The target is a DUF2284 domain-containing protein from Tissierellia bacterium.

Target sequence: MFVFRLIPIKTLIDASYEPLRVLGYCKSCPNYNRNYSCPDHAFSTEHYLNRFEYALIVKHSLMLPQGLLQADFFLSSRRRIDPLLMKLENHFQAEALLPGCCHNCHTDCSKLTFEDCCHPELRRYSLESLGIDINKMLQAFFAVPLQFLDDRITLVYGFLLHKMPPASIQAQLESELKSIDC

Starting minibinder: GILELLKEILKRVEKTPQPEEEKKELRELIEEYEKSGSESSLKKIKKFFNKMGYAGLALYDELDVAIRKKNQ

Predicted starting complex, target first:
């Protein structure tokens, strides 16, 4: 099930940009500081966001198969979603917002060996990585909190857009997403 | 075990710049579990991780693994 929201970047920031709070949450994670797409960044995330005019955000709910951990199913679902988002960038004239840390290298991130990012042209960020408090964002624009449920997972991803997209963008994206769920 | 994991998670959380009210909430939830050992107190801790967004999913998952091991 997909729910789409097209949100002006200024509105997204006003409602949900909480970089210090989000950095605090990230620091308690055992995966903190293991990927170049994760905070703390060498650039201003507010300035990065303000390079764009809109965010097209997808809230994607999937039934969690019995016996799977949420993080495992989250990652396996991303194996189809992430490449589709990257593929559609040129068509939508957009930058992908990933559901989580950048996995576009197909190997462990070079940050683990204290080397520069091997493929900066493929590095993409999540809303959370860019300082967006996902709970505030979901409450403001989708009228629900983030929930880790026993029977389903929720992924949040989409695109940062340089200008107002055509009205058909949502239907096109939904069609592409449905084609990989099977 | 589960309590040992929760105390380690609390140490990590307490070192971050998260709001002090959230740190206090987590501490109190873990104390409730320490006293009761109940499944309901564990569910409250799992729900607390929702406040931390997707960064909290890793913590939720660690706890879920520990719970599954105890039940086997």

Every structure and every effect on binding here is a computed estimate, presumably reasonable but never measured.

## Trial 1: L57H

L57H is predicted to weaken binding sharply. In the starting design, L57 on the binder's fourth helix rests against the target's Q70, F74 and F148. With histidine there, no reliable complex is predicted, so there are no new contacts to inspect. A polar ring is probably a poor substitute for leucine between two phenylalanines.

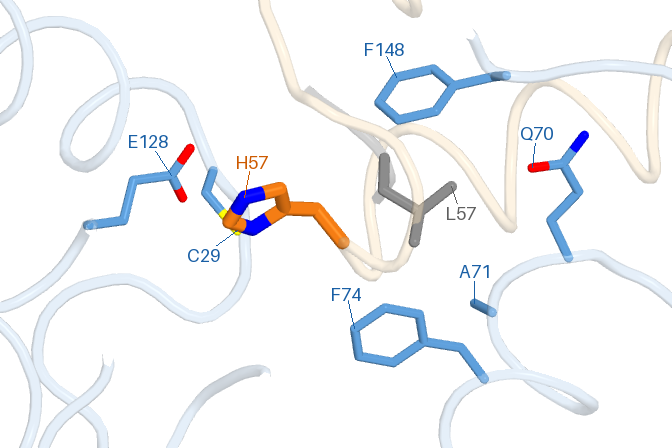
L57H laid onto the earlier pose near target Q70, F74 and F148, with the old side chain gray, the new one orange and target residues blue. Each close-up shows one of several predicted models, with close polar atoms joined by dashes; only those that persist from model to model count as bonds in the text.

## Trial 2: A55Y, L57P, E62Q

With A55Y, L57P and E62Q together, predicted binding is greatly reduced, and the binder's placement becomes uncertain. All three sit on helix 4. Originally, A55 lies against target Y25 and hydrogen bonds through its backbone to target E128, while E62 only grazes target P30. Proline could break the helix at L57's hydrophobic contact, and tyrosine could crowd position 55, but their effects can't be separated.

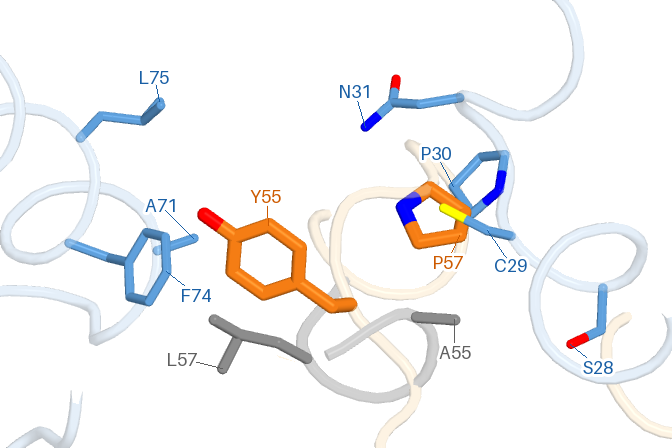
A55Y and L57P laid onto the earlier pose, near target S28, C29, P30 and F74.

## Trial 3: D61I

D61I is inferior by the score. The aspartate on helix 4 touches target L69 and A71, whereas isoleucine touches Q70 and A71. Binder V65 also loses target L69, A58 loses P30, and N50 stops packing against F148. Binder Y60 gains a hydrogen bond to target D150, but D64 now sits near that same negative charge. The branched side chain may shift the helix enough to cost more than it adds.

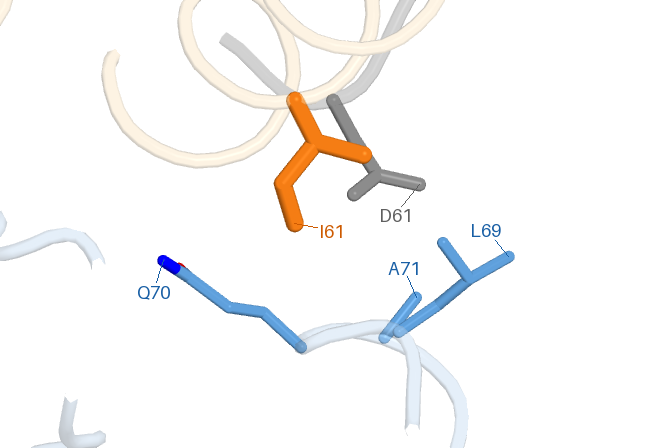
D61I beside target L69, Q70 and A71.

## Trial 4: E22W, M52F, A55M

Combining E22W, M52F and A55M reduces predicted binding. E22, on helix 2, has a salt bridge to target R21 and both hydrogen bonds to and leans on target Y25. Tryptophan keeps only a glancing contact with R21. Binder F52 and M55 still reach Y25, but position 55 loses its backbone bond to target E128. Gains elsewhere, including a salt bridge from binder K46 to target D150, don't compensate. Losing E22's polar contacts is a plausible cause, though it isn't isolated.

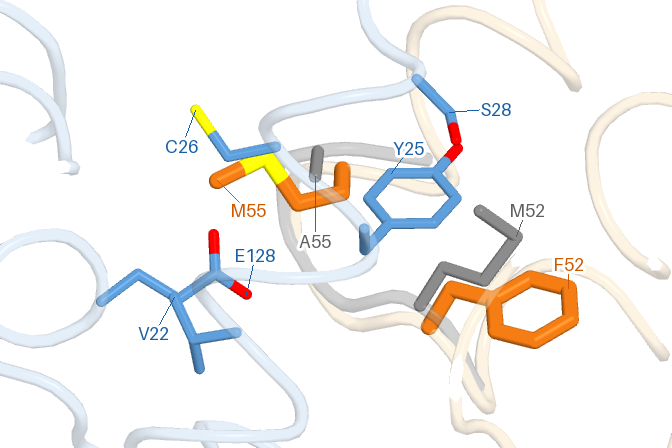
A55M and M52F near target Y25, C26 and E128.

## Trial 5: R12Y, K51E, V65L

R12Y, K51E and V65L leave predicted binding essentially unchanged. Tyrosine turns a marginal contact on helix 1 into packing against target S28, and E51 on helix 3 gains a backbone hydrogen bond to target N135. On helix 4, L65 gives up valine's contact with target L69. These changes may cancel or may each matter little, and the starting sequence remains the best design so far.

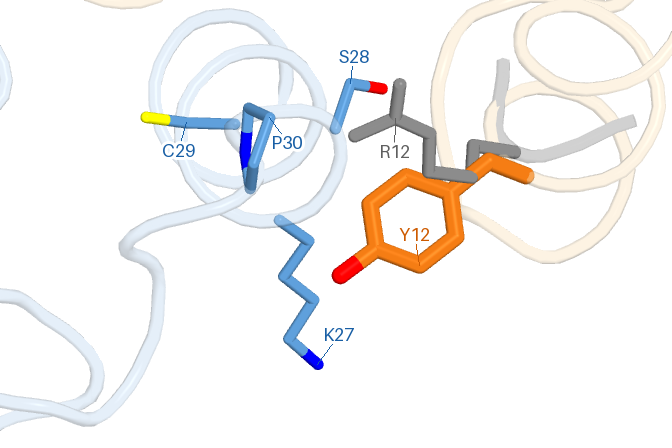
R12Y alongside target K27, S28, C29 and P30.

## Trial 6: Q18M

Q18M is predicted to strengthen binding, and it is carried forward. Position 18 lies in the loop after helix 1, where glutamine and methionine both cover target G24 and Y25. Methionine has similar reach without the polar amide, which probably suits an exposed aromatic ring better. Binder P17 also picks up target L23, and N50 gains a hydrogen bond to the backbone of target L146, although D64 moves close to the like-charged D150.

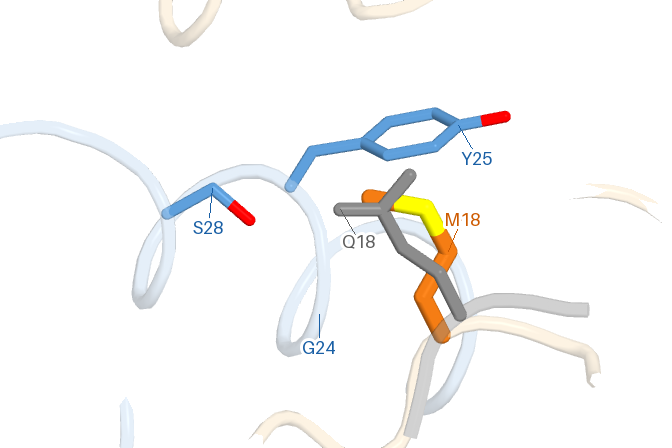
Q18M next to target G24, Y25 and S28.

## Trial 7: A55G, A58S, L59F

The helix 4 mutations A55G, A58S and L59F are inferior by the score to the best design so far. A55 fits against target Y25 and C26 and has its backbone bond to E128, while glycine makes only faint contacts. Binder S58 keeps target P30, and F59 settles against target S28, which leucine hardly reached. Glycine and serine both favor helices less than alanine, so a looser helix may add to the loss of packing.

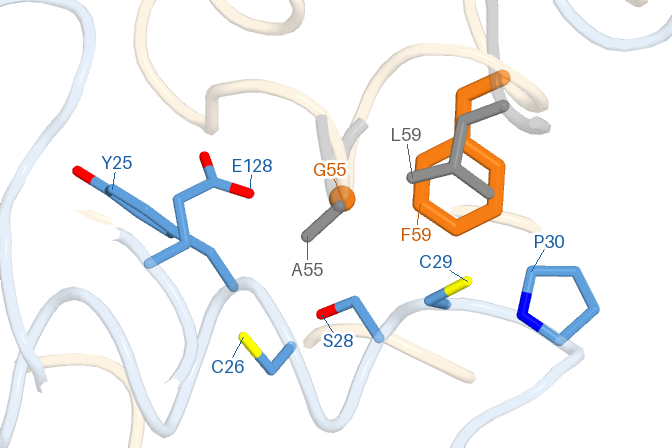
A55G and L59F near target Y25, C26, S28 and P30.

## Trial 8: E22V, M52K, L57I

E22V, M52K and L57I cause a large drop in predicted binding, and no dependable pose emerges. Valine can't make E22's salt bridge to target R21, and lysine puts a charge where M52 meets target Y25. Isoleucine stays hydrophobic but changes the shape presented to target F74 and F148. Any of the three could be responsible.

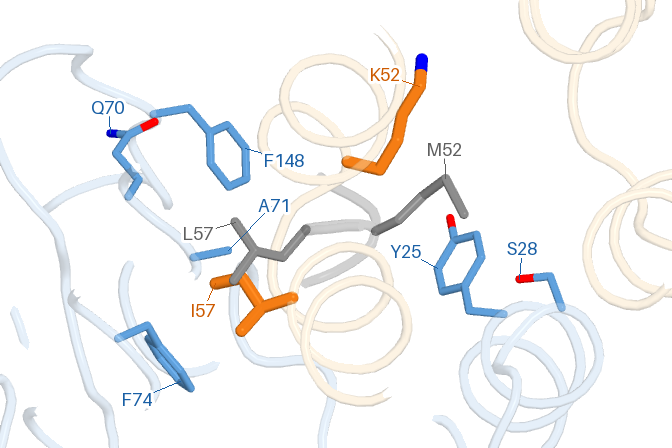
L57I and M52K laid onto the earlier pose, near target Y25, Q70, F74 and F148.

## Trial 9: N50E

Predicted binding improves with N50E, which joins Q18M in the best design so far. The asparagine on helix 3 hydrogen bonds to the backbone of target L146, Q147 and F148. Glutamate keeps only the bond to F148, while still lying against Q147 and F148, so its own contacts don't explain the gain. One possible contribution is that binder D64 no longer sits close to target D150, easing a repulsion.

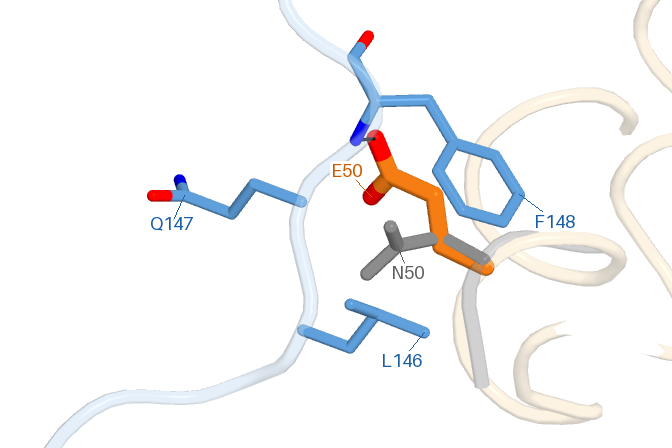
N50E beside target L146, Q147 and F148.

## Trial 10: A55M

On its own, A55M is predicted to weaken binding. Methionine keeps alanine's contacts with target Y25 and C26 and presses against E128, but the backbone hydrogen bond to E128 disappears, as it did in trial 4. The longer side chain probably holds the helix slightly off the target. Together with the glycine variant, this suggests that a methyl group is about the size this spot accommodates best.

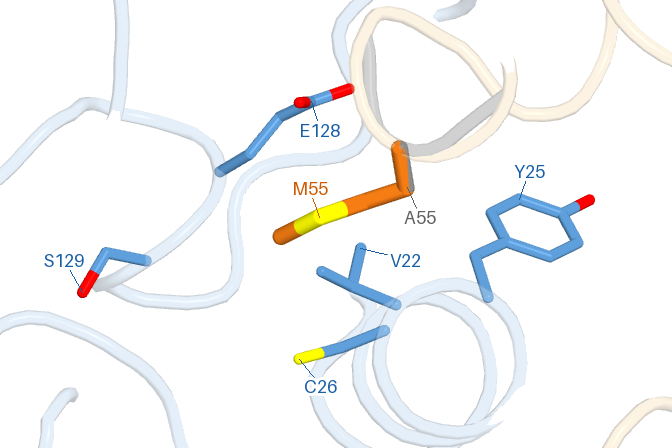
A55M among target Y25, C26 and E128.

## Trial 11: M18A

M18A lowers predicted binding. Alanine still touches target Y25 but no longer reaches G24. Binder P17 trades target L23 for K27, and R12 loses a hydrogen bond to the backbone of target S28, while K51 gains a backbone bond to target R21. Being nonpolar is apparently not enough at position 18, which seems to need methionine's length too.

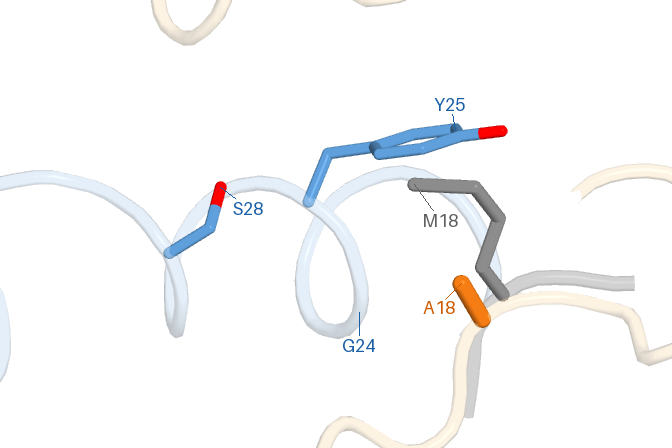
M18A next to target G24, Y25 and S28.

## Trial 12: L59E

L59E is far inferior by the score, leaving no trustworthy model of the complex. L59 on helix 4 only brushes target S28 and P30, so its contacts don't account for so large an effect. The leucine may support the binder's own fold, or a charge may be poorly tolerated in a partly buried spot.

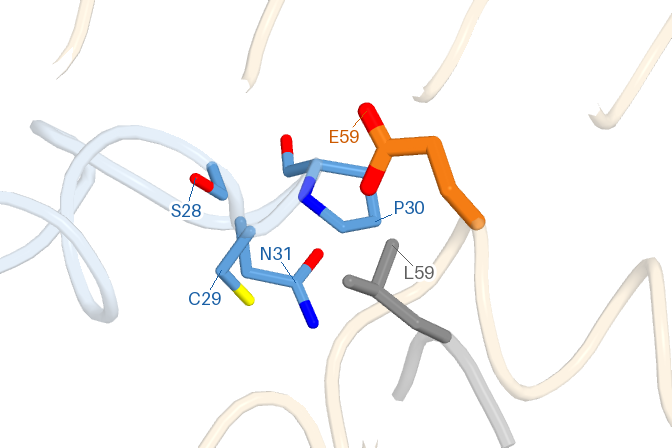
L59E laid onto the earlier pose, near target S28, C29, P30 and N31.

## Trial 13: E62I

With E62I, predicted binding stays about the same, and the mutation isn't kept. Glutamate and isoleucine both just skim target P30. This helix 4 position probably lies too far toward the rim for charge or hydrophobicity to matter much.

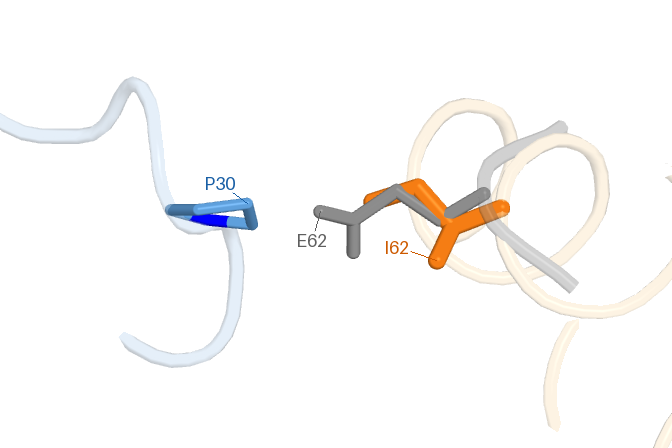
E62I near target P30.

## Trial 14: K43R, Y60I, D61N

K43R, Y60I and D61N are superior by the score, and all three are carried forward. On helix 3, K43 has no consistent target contact, whereas arginine forms a salt bridge with target D150. Y60 packs against target F148 and hydrogen bonds to its backbone, while isoleucine contacts L149 instead. N61 touches target L69 and A71, without aspartate's bond to the A71 backbone.

Binder K46, K47 and E50 now also meet target L149, although Y54 loses packing with target L146 and V156, and A55 with C26. A closer grip on L149 and D150 is a likely explanation, but no single mutation can take the credit.

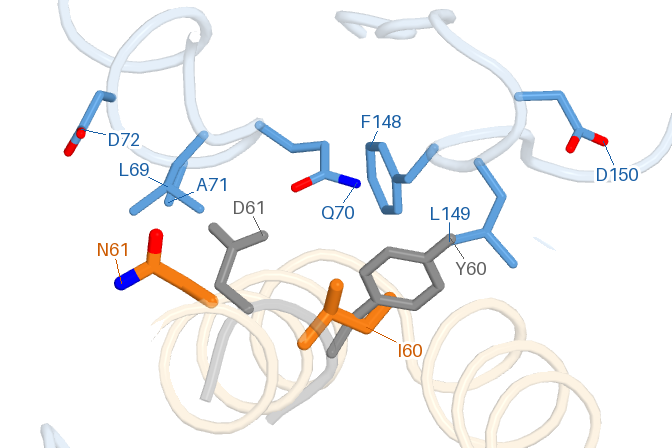
D61N and Y60I near target L69, A71, F148, L149 and D150.

## Trial 15: D64N

D64N makes no clear difference to predicted binding and isn't retained. The aspartate on helix 4 is at the fringe of target L69 and Q70. Asparagine hydrogen bonds to Q70, and binder N61 gains a bond to the backbone of target A71. Exposed hydrogen bonds compete with water, which may be why these add so little.

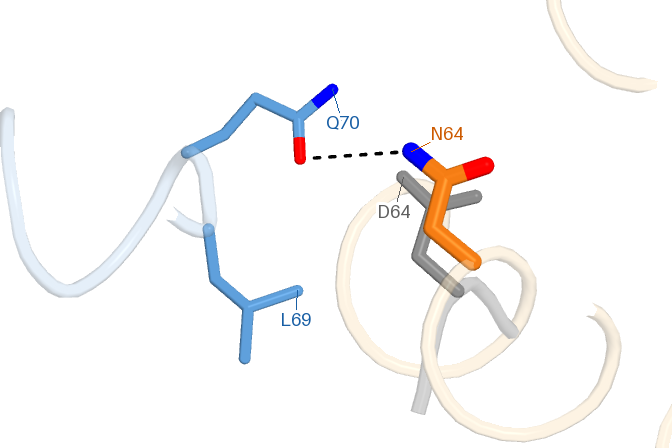
D64N beside target L69 and Q70.

## The overall best design

The best design comes from trial 14 and carries Q18M, K43R, N50E, Y60I and D61N. It is predicted to bind far more strongly than the starting design, with a confidently modelled interface.

Final sequence: GILELLKEILKRVEKTPMPEEEKKELRELIEEYEKSGSESSLRKIKKFFEKMGYAGLALINELDVAIRKKNQ

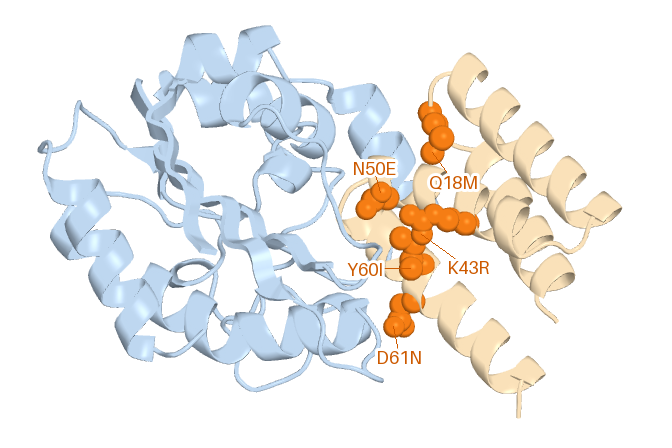
The whole final complex, with the target pale blue, the binder pale orange and side chains that differ from the start as orange spheres.

## What this target wants

The predictions favor a hydrophobic center on the binder's helix 4, with L57 against target F74 and F148. Binder Y54, though never mutated, also looks central, contacting target F74, I134 and F148 and hydrogen bonding to E128 and the backbone of T154 and V156.

Around target Y25, they favor a long nonpolar side chain at binder position 18 and alanine at 55. Keeping M52 and E22, which pairs with target R21, looks prudent, although both were only changed alongside other mutations.

Along the target's loop from L146 to D150, the favored arrangement has glutamate at 50, a positive charge at 43 facing D150, and isoleucine at 60 against L149. The last two are supported only as a set with asparagine at 61.

The predictions argue against replacing L57, putting glutamate at 59, enlarging A55, shortening M18 or placing isoleucine at 61. The substitutions tried alone at the rim positions 62 and 64 bring no clear predicted benefit.